Student: How does a binder cover greasy strands and helices while also satisfying nearby charges and exposed loop backbone? That is the problem at this site on an ester cyclase from Pseudorhodoferax sp. Leaf265.

Target: MVTDTTDLGEAAKAVIRRNTAEVQGGGNWALFDELFADEFLDHTPQPHCTPDKAGALGLYKKLREAFPDFHAVIHWQRADGDVVTTFKTYHGTHQGDFLGIPASGKSIQFETVDAMRVQGGKITEHWGVANLYSVLTQLDALPR

Starting minibinder: QDFYGLTEEEKRFLREFLAEHGLENLLDQLFGYRKDFDPFSEIALEFQKRFFQREYDRTTHPEMRRALRLLIRIVEAIQEEKRRRQ

The two are predicted to dock like this:
């Protein structure tokens, strides 16, 4: 599939795949601390999250609390220098409180695309898109 | 401050509707893509437009449809603005 021979780009993709699978999908918070730079900056923080490493950790923990089976399927990744763009679909079953919405048992899925800079094997920056609309709709929290 | 040709009523409607549904930060995120970080900003704008279009096609709620149309117009205007800067 990928014919790019750049080893640096492939290493960055692997860091992000580990974050996606083992941190977000597995709750490995020790690995989160290893993979995220202490100076991590989120350029597009989710509402009510600080734009730093603590904010990212808090969001990841809240997602797993609401959706204990939270996980992603990565569709593709593209490296441009030390920045990797990832397109993926997140999945989860609503089994805990999410934004004040009590557990409903509903399955959710939402697409996202984000970019992460990886320097020295650590994630240093994030840019993403907003897909809260899709989640709220699937939990019957928006007008149909 | 003109949201790329939206009328004052359209801007007020969109802001109020998004705030009513806990989506008030959506506009700030869209306008953040105006920065000169490419290729991601171009990918993100196209993703957002396709997402809003799919949601428009899926919903029958009139105010949601109106909000989504206005969001698509904003994304398209940002895309055009970025093209003209080159």
């Amino acid at each position: 599939m990928v014919t790019d021979t750049t080893d640096l780009g492939e290493a960055a993709k692997a860091v992000i795949r580990r974050n996606t699978a083992e941190v977000q999908g597995g709750g490995n918070w020790a690995l989160f601390d290893e993979l995220f730079a202490d100076e991590f900056l989120d350029h597009t923080p989710q509402p009510h999250c600080t734009p730093d490493k603590a904010g990212a950790l808090g969001l990841y923990k809240k997602l797993r609390e609401a959706f204990p089976d939270f996980h992603a399927v990565i569709h593709w990744q593209r490296a441009d220098g030390d920045v990797v763009t990832t397109f993926k679909t997140y999945h989860g079953t609503h089994q805990g409180d999410f934004l004040g919405i009590p557990a409903s048992g509903k399955s959710i899925q939402f697409e996202t695309v984000d970019a992460m800079r990886v320097q020295g094997g650590k994630i240093t920056e994030h840019w993403g898109v907003a897909n809260l609309y899709s989640v709220l709709t699937q939990l019957d929290a928006l007008p149909r | 401050q003109d949201f790329y040709g939206l009328t004052e009523e359209e801007k007020r409607f969109l802001r109020e509707f998004l705030a009513e549904h806990g989506l008030e930060n959506l506009l700030d995120q869209l306008f953040g893509y105006r920065k000169d970080f490419d290729p991601f900003s171009e990918i993100a704008l196209e993703f957002q437009k396709r997402f809003f279009q799919r949601e428009y096609d899926r919903t029958t709620h009139p105010e949601m449809r109106r909000a989504l149309r206005l969001l698509i117009r904003i994304v398209e205007a940002i895309q055009e603005e970025k093209r003209r800067r080159q």

Tutor: Buried surfaces need to fit, and buried polar groups need partners. Every structure and binding effect here is computed, not measured.

Student: Binder P39 rests on target D80, and binder L68 on target Y133. Would ordering P39E/L68F give me a better predicted binder?

Tutor: No, a worse one. F68 still meets Y133. E39 forms a salt bridge with target R78 but sits near D80, where repulsion may offset the gain.

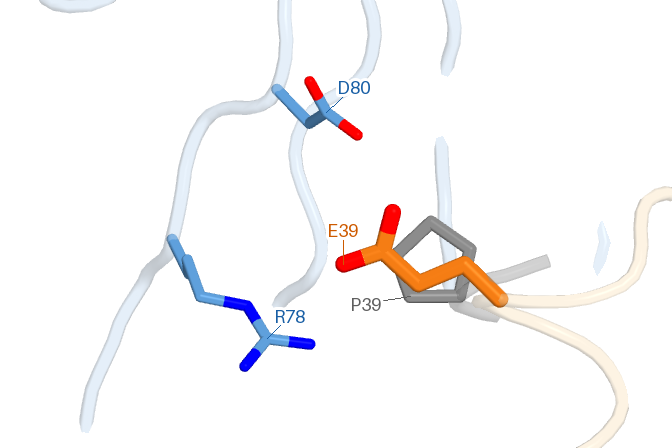
P39E beside target R78 and D80, with the old side chain gray, the new one orange and target residues blue. Each close-up shows one of several predicted models, with close polar atoms joined by dashes; the text goes by what most predictions agree on, which may be fewer bonds.

Student: Binder F47 covers target F87, E111, T112, V113 and V129, while R54 pairs with target E111 and E55 touches target Y133. Does F47L/R54Y/E55M improve binding, or is it a liability?

Tutor: It's a large predicted liability. No reliable bound arrangement emerges, so contacts cannot tell us which change is responsible.

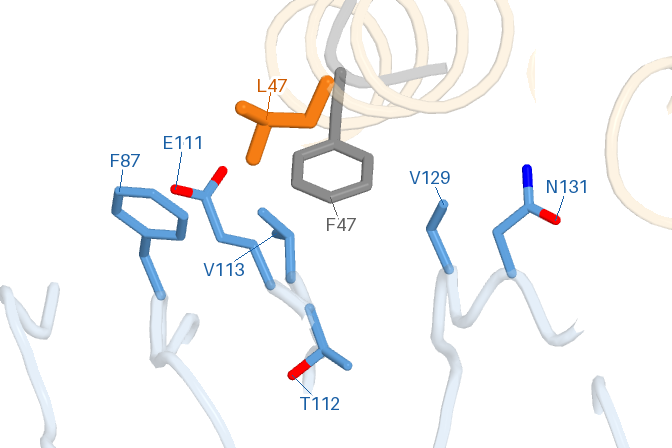
F47L with target F87, E111, V113 and V129.

Student: Pick the word for binding with R54H alone, at that salt bridge to target E111: stronger or weaker?

Tutor: Neither; predictions are about equal. H54 makes no lasting contact, suggesting the bridge is dispensable. We keep the start.

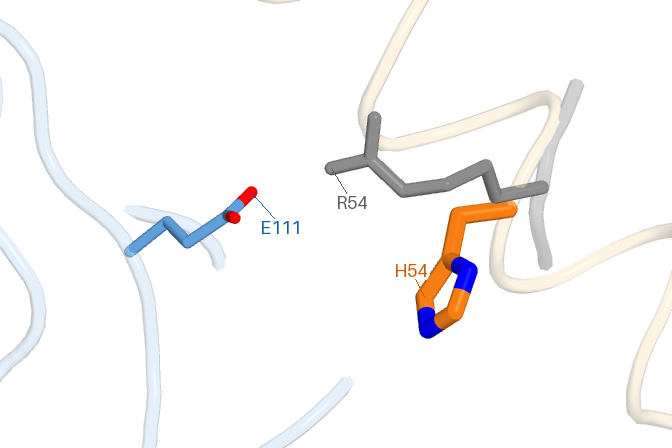
R54H with target E111.

Student: Binder Q29 touches target A130, F40 lies against target V113, D114, A115, W127 and G128, and T59 hydrogen-bonds to target R144's backbone. Is Q29M/F40Y/T59I stronger or weaker than the running best?

Tutor: Weaker, as modelled. M29 adds target T44 and V129, and I59 grazes R144. Y40 trades the old contacts for target T85; perhaps its hydroxyl suits that largely greasy patch poorly.

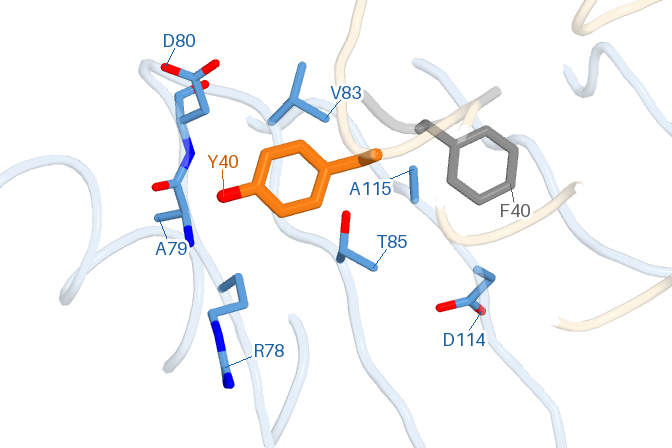
F40Y with target V83, T85, D114 and A115.

Student: Binder N25 touches target P47, and F51 leans on target Y133 and S134. If N25Q/F51N were the only difference, would binding remain the same?

Tutor: No, it is predicted to increase, making this the running best. The longer Q25 reaches target H48's backbone. N51 only brushes the target, while binder Q48 gains hydrogen bonds to target Y133 and A130's backbone. Removing the ring may let Q48 settle, though either change could be responsible.

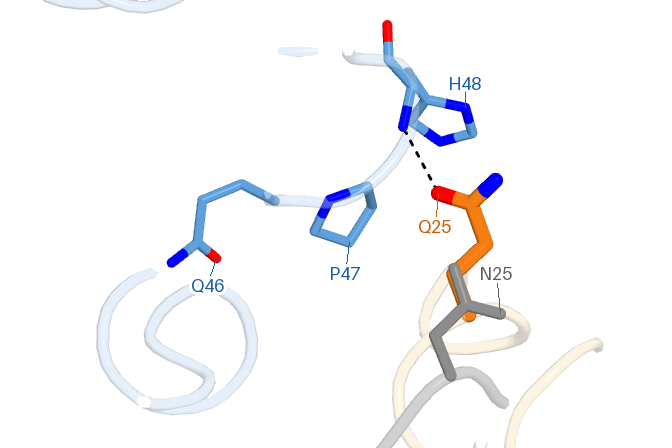
N25Q with target Q46, P47 and H48.

Student: Binder Q29 now hydrogen-bonds to target Q46 and P45's backbone; A67 has no steady partner. Will Q29E/A67M engage the target more strongly?

Tutor: No, about as strongly in the prediction, so neither is kept. M67 also lacks a partner. E29 merely skims Q46, plausibly because glutamate cannot donate hydrogen bonds as glutamine does.

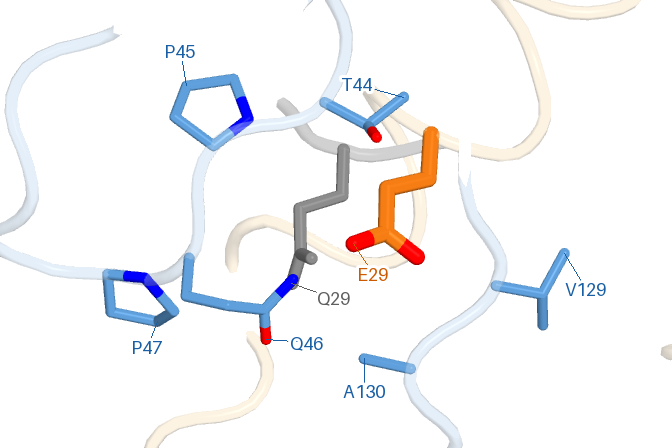
Q29E with target P45, Q46, P47 and A130.

Student: Binder Q48 bonds to target A130 and Y133, N51 brushes target E111 and Y133, and T60 bonds to target R144's backbone. Would ordering Q48N/N51F/T60E give me a better binder?

Tutor: No, a worse one is expected. F51 regains Y133 and target S134, and E60 keeps only the backbone-to-backbone bond. N48 touches target V129 but loses glutamine's hydrogen bonds, possibly for lack of reach.

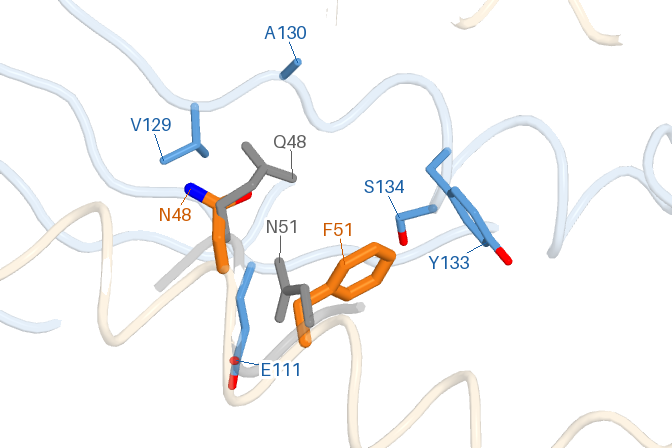
Q48N/N51F with target V129, A130, Y133 and S134.

Student: Binder Q29 bonds to the target's P45–Q46 stretch, and loop residue F37 covers target V83 and W127. Does Q29E/F37P help or hurt?

Tutor: It hurts predicted binding. E29 has no stable contact, and P37 retains only W127. Proline is probably too small to span both hydrophobic partners.

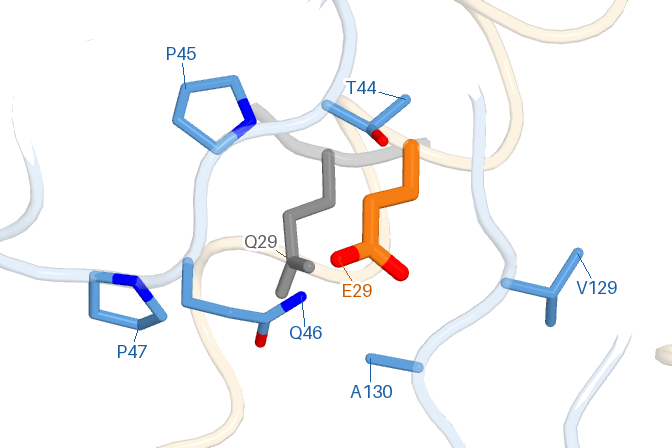
Q29E with target P45, Q46 and P47.

Student: Binder G32 and E63 lack steady contacts, and T59 bonds to target R144's backbone. Which word fits G32A/T59V/E63D: stronger or weaker?

Tutor: Stronger, by prediction, and it becomes the running best. A32 grazes target H43 and T44, V59 rests against R144, and D63 stays unengaged. Binder G22 gains a backbone bond to target H48, and L26 meets target A130. Alanine may steady the second helix, but no change is isolated.

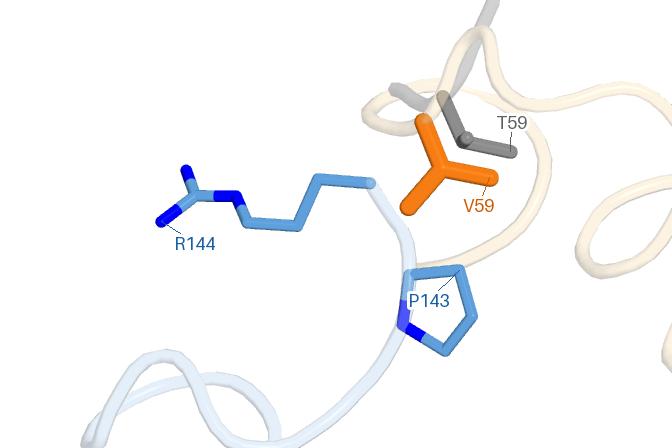
T59V with target P143 and R144.

Student: Binder Q29 now rests on target A130; K35 and R50 have no regular partners. Is Q29E/K35I/R50K stronger or weaker than the running best?

Tutor: Weaker, as computed. I35 and K50 remain unengaged. E29 touches target T44 and bonds to target Q46, but the new G22 and L26 contacts vanish. A charge may sit awkwardly here even with a partner.

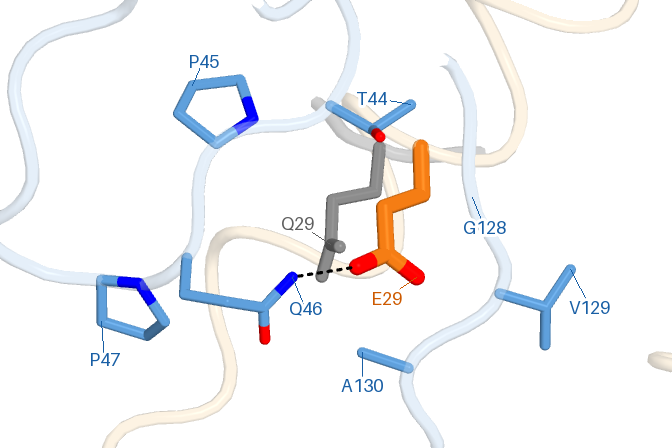
Q29E with target T44, Q46 and A130.

Student: Binder A67, in the fourth helix, has no steady target contact. With A67M as the only difference, would binding remain the same?

Tutor: No, predicted binding rises, and we carry it forward. M67 has no steady contact either, although binder L68 regains target Y133, so any explanation is indirect. Q29E may have masked this benefit earlier.

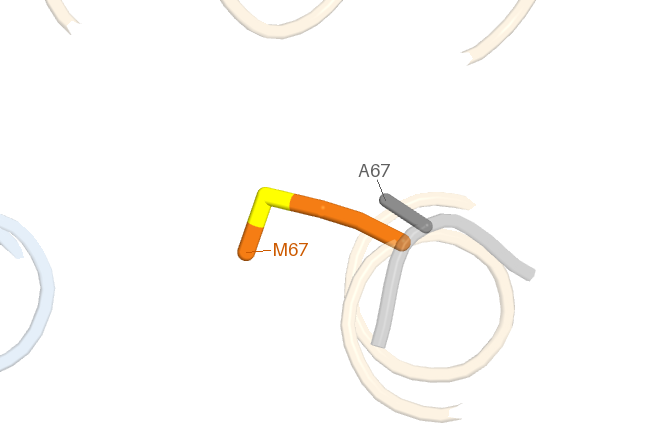
A67M, with no target residue close enough to draw.

Student: Binder L23 nestles among target L132, Y133, L136 and L142, while N51 skims target E111 and Y133. Will L23I/N51F engage the target more strongly?

Tutor: No, far less strongly in the model. I23 and F51 each touch only Y133. Isoleucine branches nearer the backbone and may miss the leucine cluster, though F51 also featured in an earlier loss.

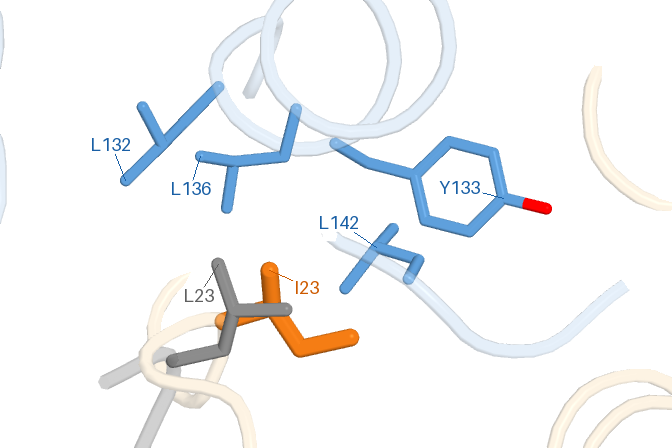
L23I with target L132, Y133, L136 and L142.

Student: Binder T60 and H61 pair their backbones with target R144, and H61 also touches target P143. Would ordering T60Y/H61V give me a better binder?

Tutor: No, a far worse one is predicted. Both backbone pairings and the P143 contact survive. Threonine's additional bond goes, as does binder F17's contact with P143, but that hardly explains so large a drop.

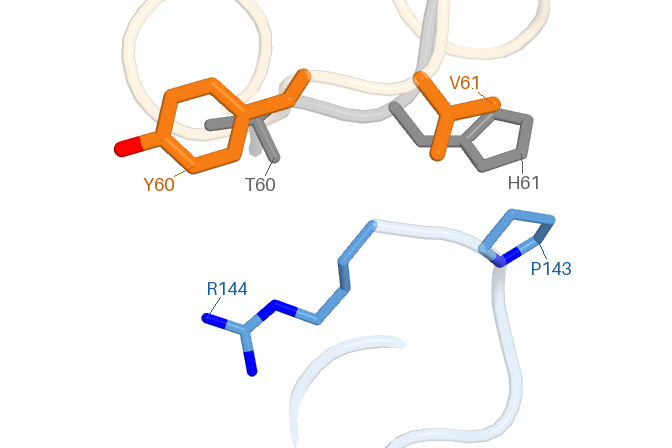
T60Y/H61V with target P143 and R144.

Student: Binder L23 sits in the target's leucine cluster, F37 on target V83 and W127, and F47 on the strands around target V113. Is L23Y/F37I/F47W an improvement or a liability?

Tutor: A severe predicted liability. Y23 keeps only target L136 and L142, I37 disengages, and W47 loses target T112. Shape seems to matter beyond greasiness, though the blame cannot be divided.

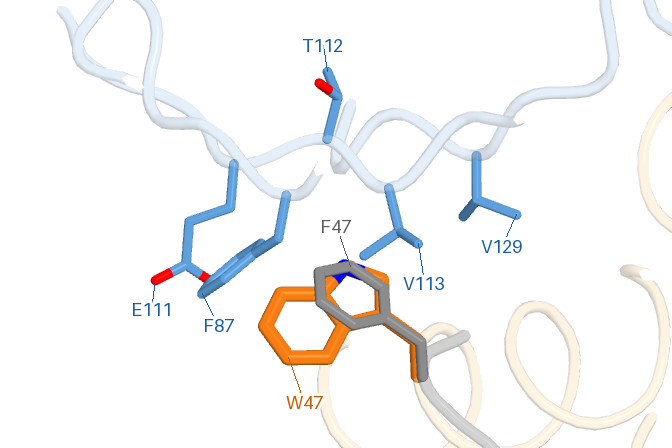
F47W with target F87, E111, T112, V113 and V129.

Student: Binder H21 touches target L142. Is binding with H21L stronger or weaker?

Tutor: Weaker, in the prediction. L21 adds target P143, but binder F17 loses P143, L23 loses L142, and L26 loses target A130. Leucine may unsettle its neighbors' packing.

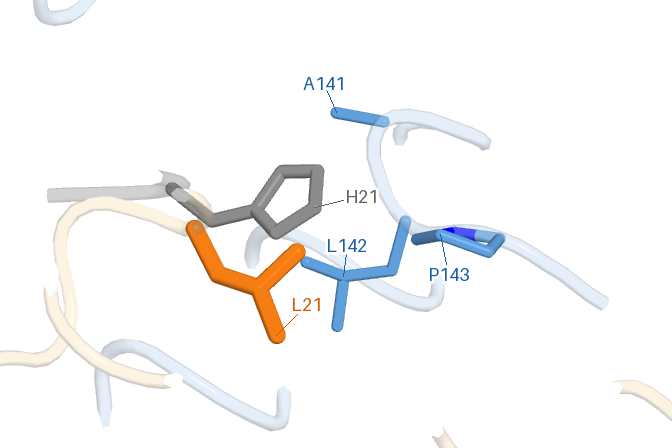
H21L with target A141, L142 and P143.

Student: Binder T60 holds target R144's backbone through its own backbone and an additional hydrogen bond. Is the T60E mutant stronger or weaker than the running best?

Tutor: Neither; it is predicted to be on par and isn't kept. Only the backbone pairing remains, which apparently suffices. That points to Q48N or N51F in the earlier loss involving T60E.

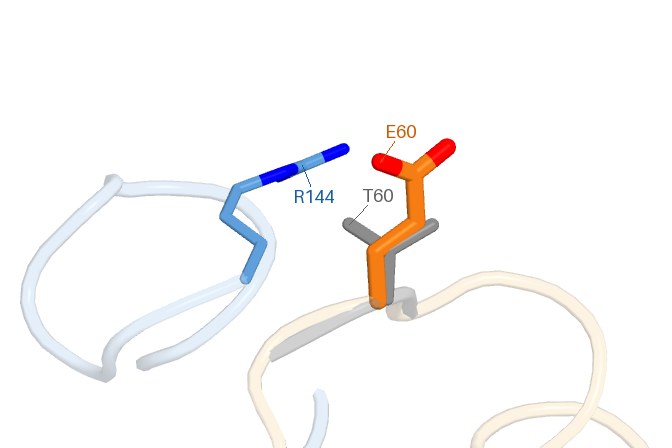
T60E with target R144.

Student: Which design is best overall?

Tutor: The one carrying N25Q/G32A/F51N/T59V/E63D/A67M, predicted to bind far better than the start.

Final sequence: QDFYGLTEEEKRFLREFLAEHGLEQLLDQLFAYRKDFDPFSEIALEFQKRNFQREYDRVTHPDMRRMLRLLIRIVEAIQEEKRRRQ

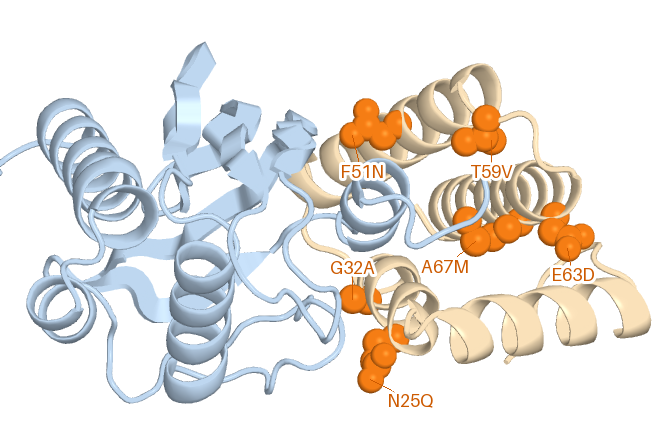
The final complex, with the target pale blue, the binder pale orange and side chains that differ from the start as orange spheres.

Student: What does this target want from a binder?

Tutor: The predictions favor closely fitted hydrophobic side chains: binder F37, F40 and F47 across the target's strands, and L23 against its leucines and Y133. Around them, they favor neutral glutamines at binder 25, 29 and 48 for hydrogen bonding, asparagine over phenylalanine at 51, and backbone pairing from T60 and H61 to target R144. Much of this rests on combined changes. Single changes support methionine at 67 and histidine over leucine at 21, while the R54 salt bridge looks optional.

They argue for avoiding reshaped hydrophobic anchors, T60Y/H61V, and probably glutamate at binder 29 or beside target D80.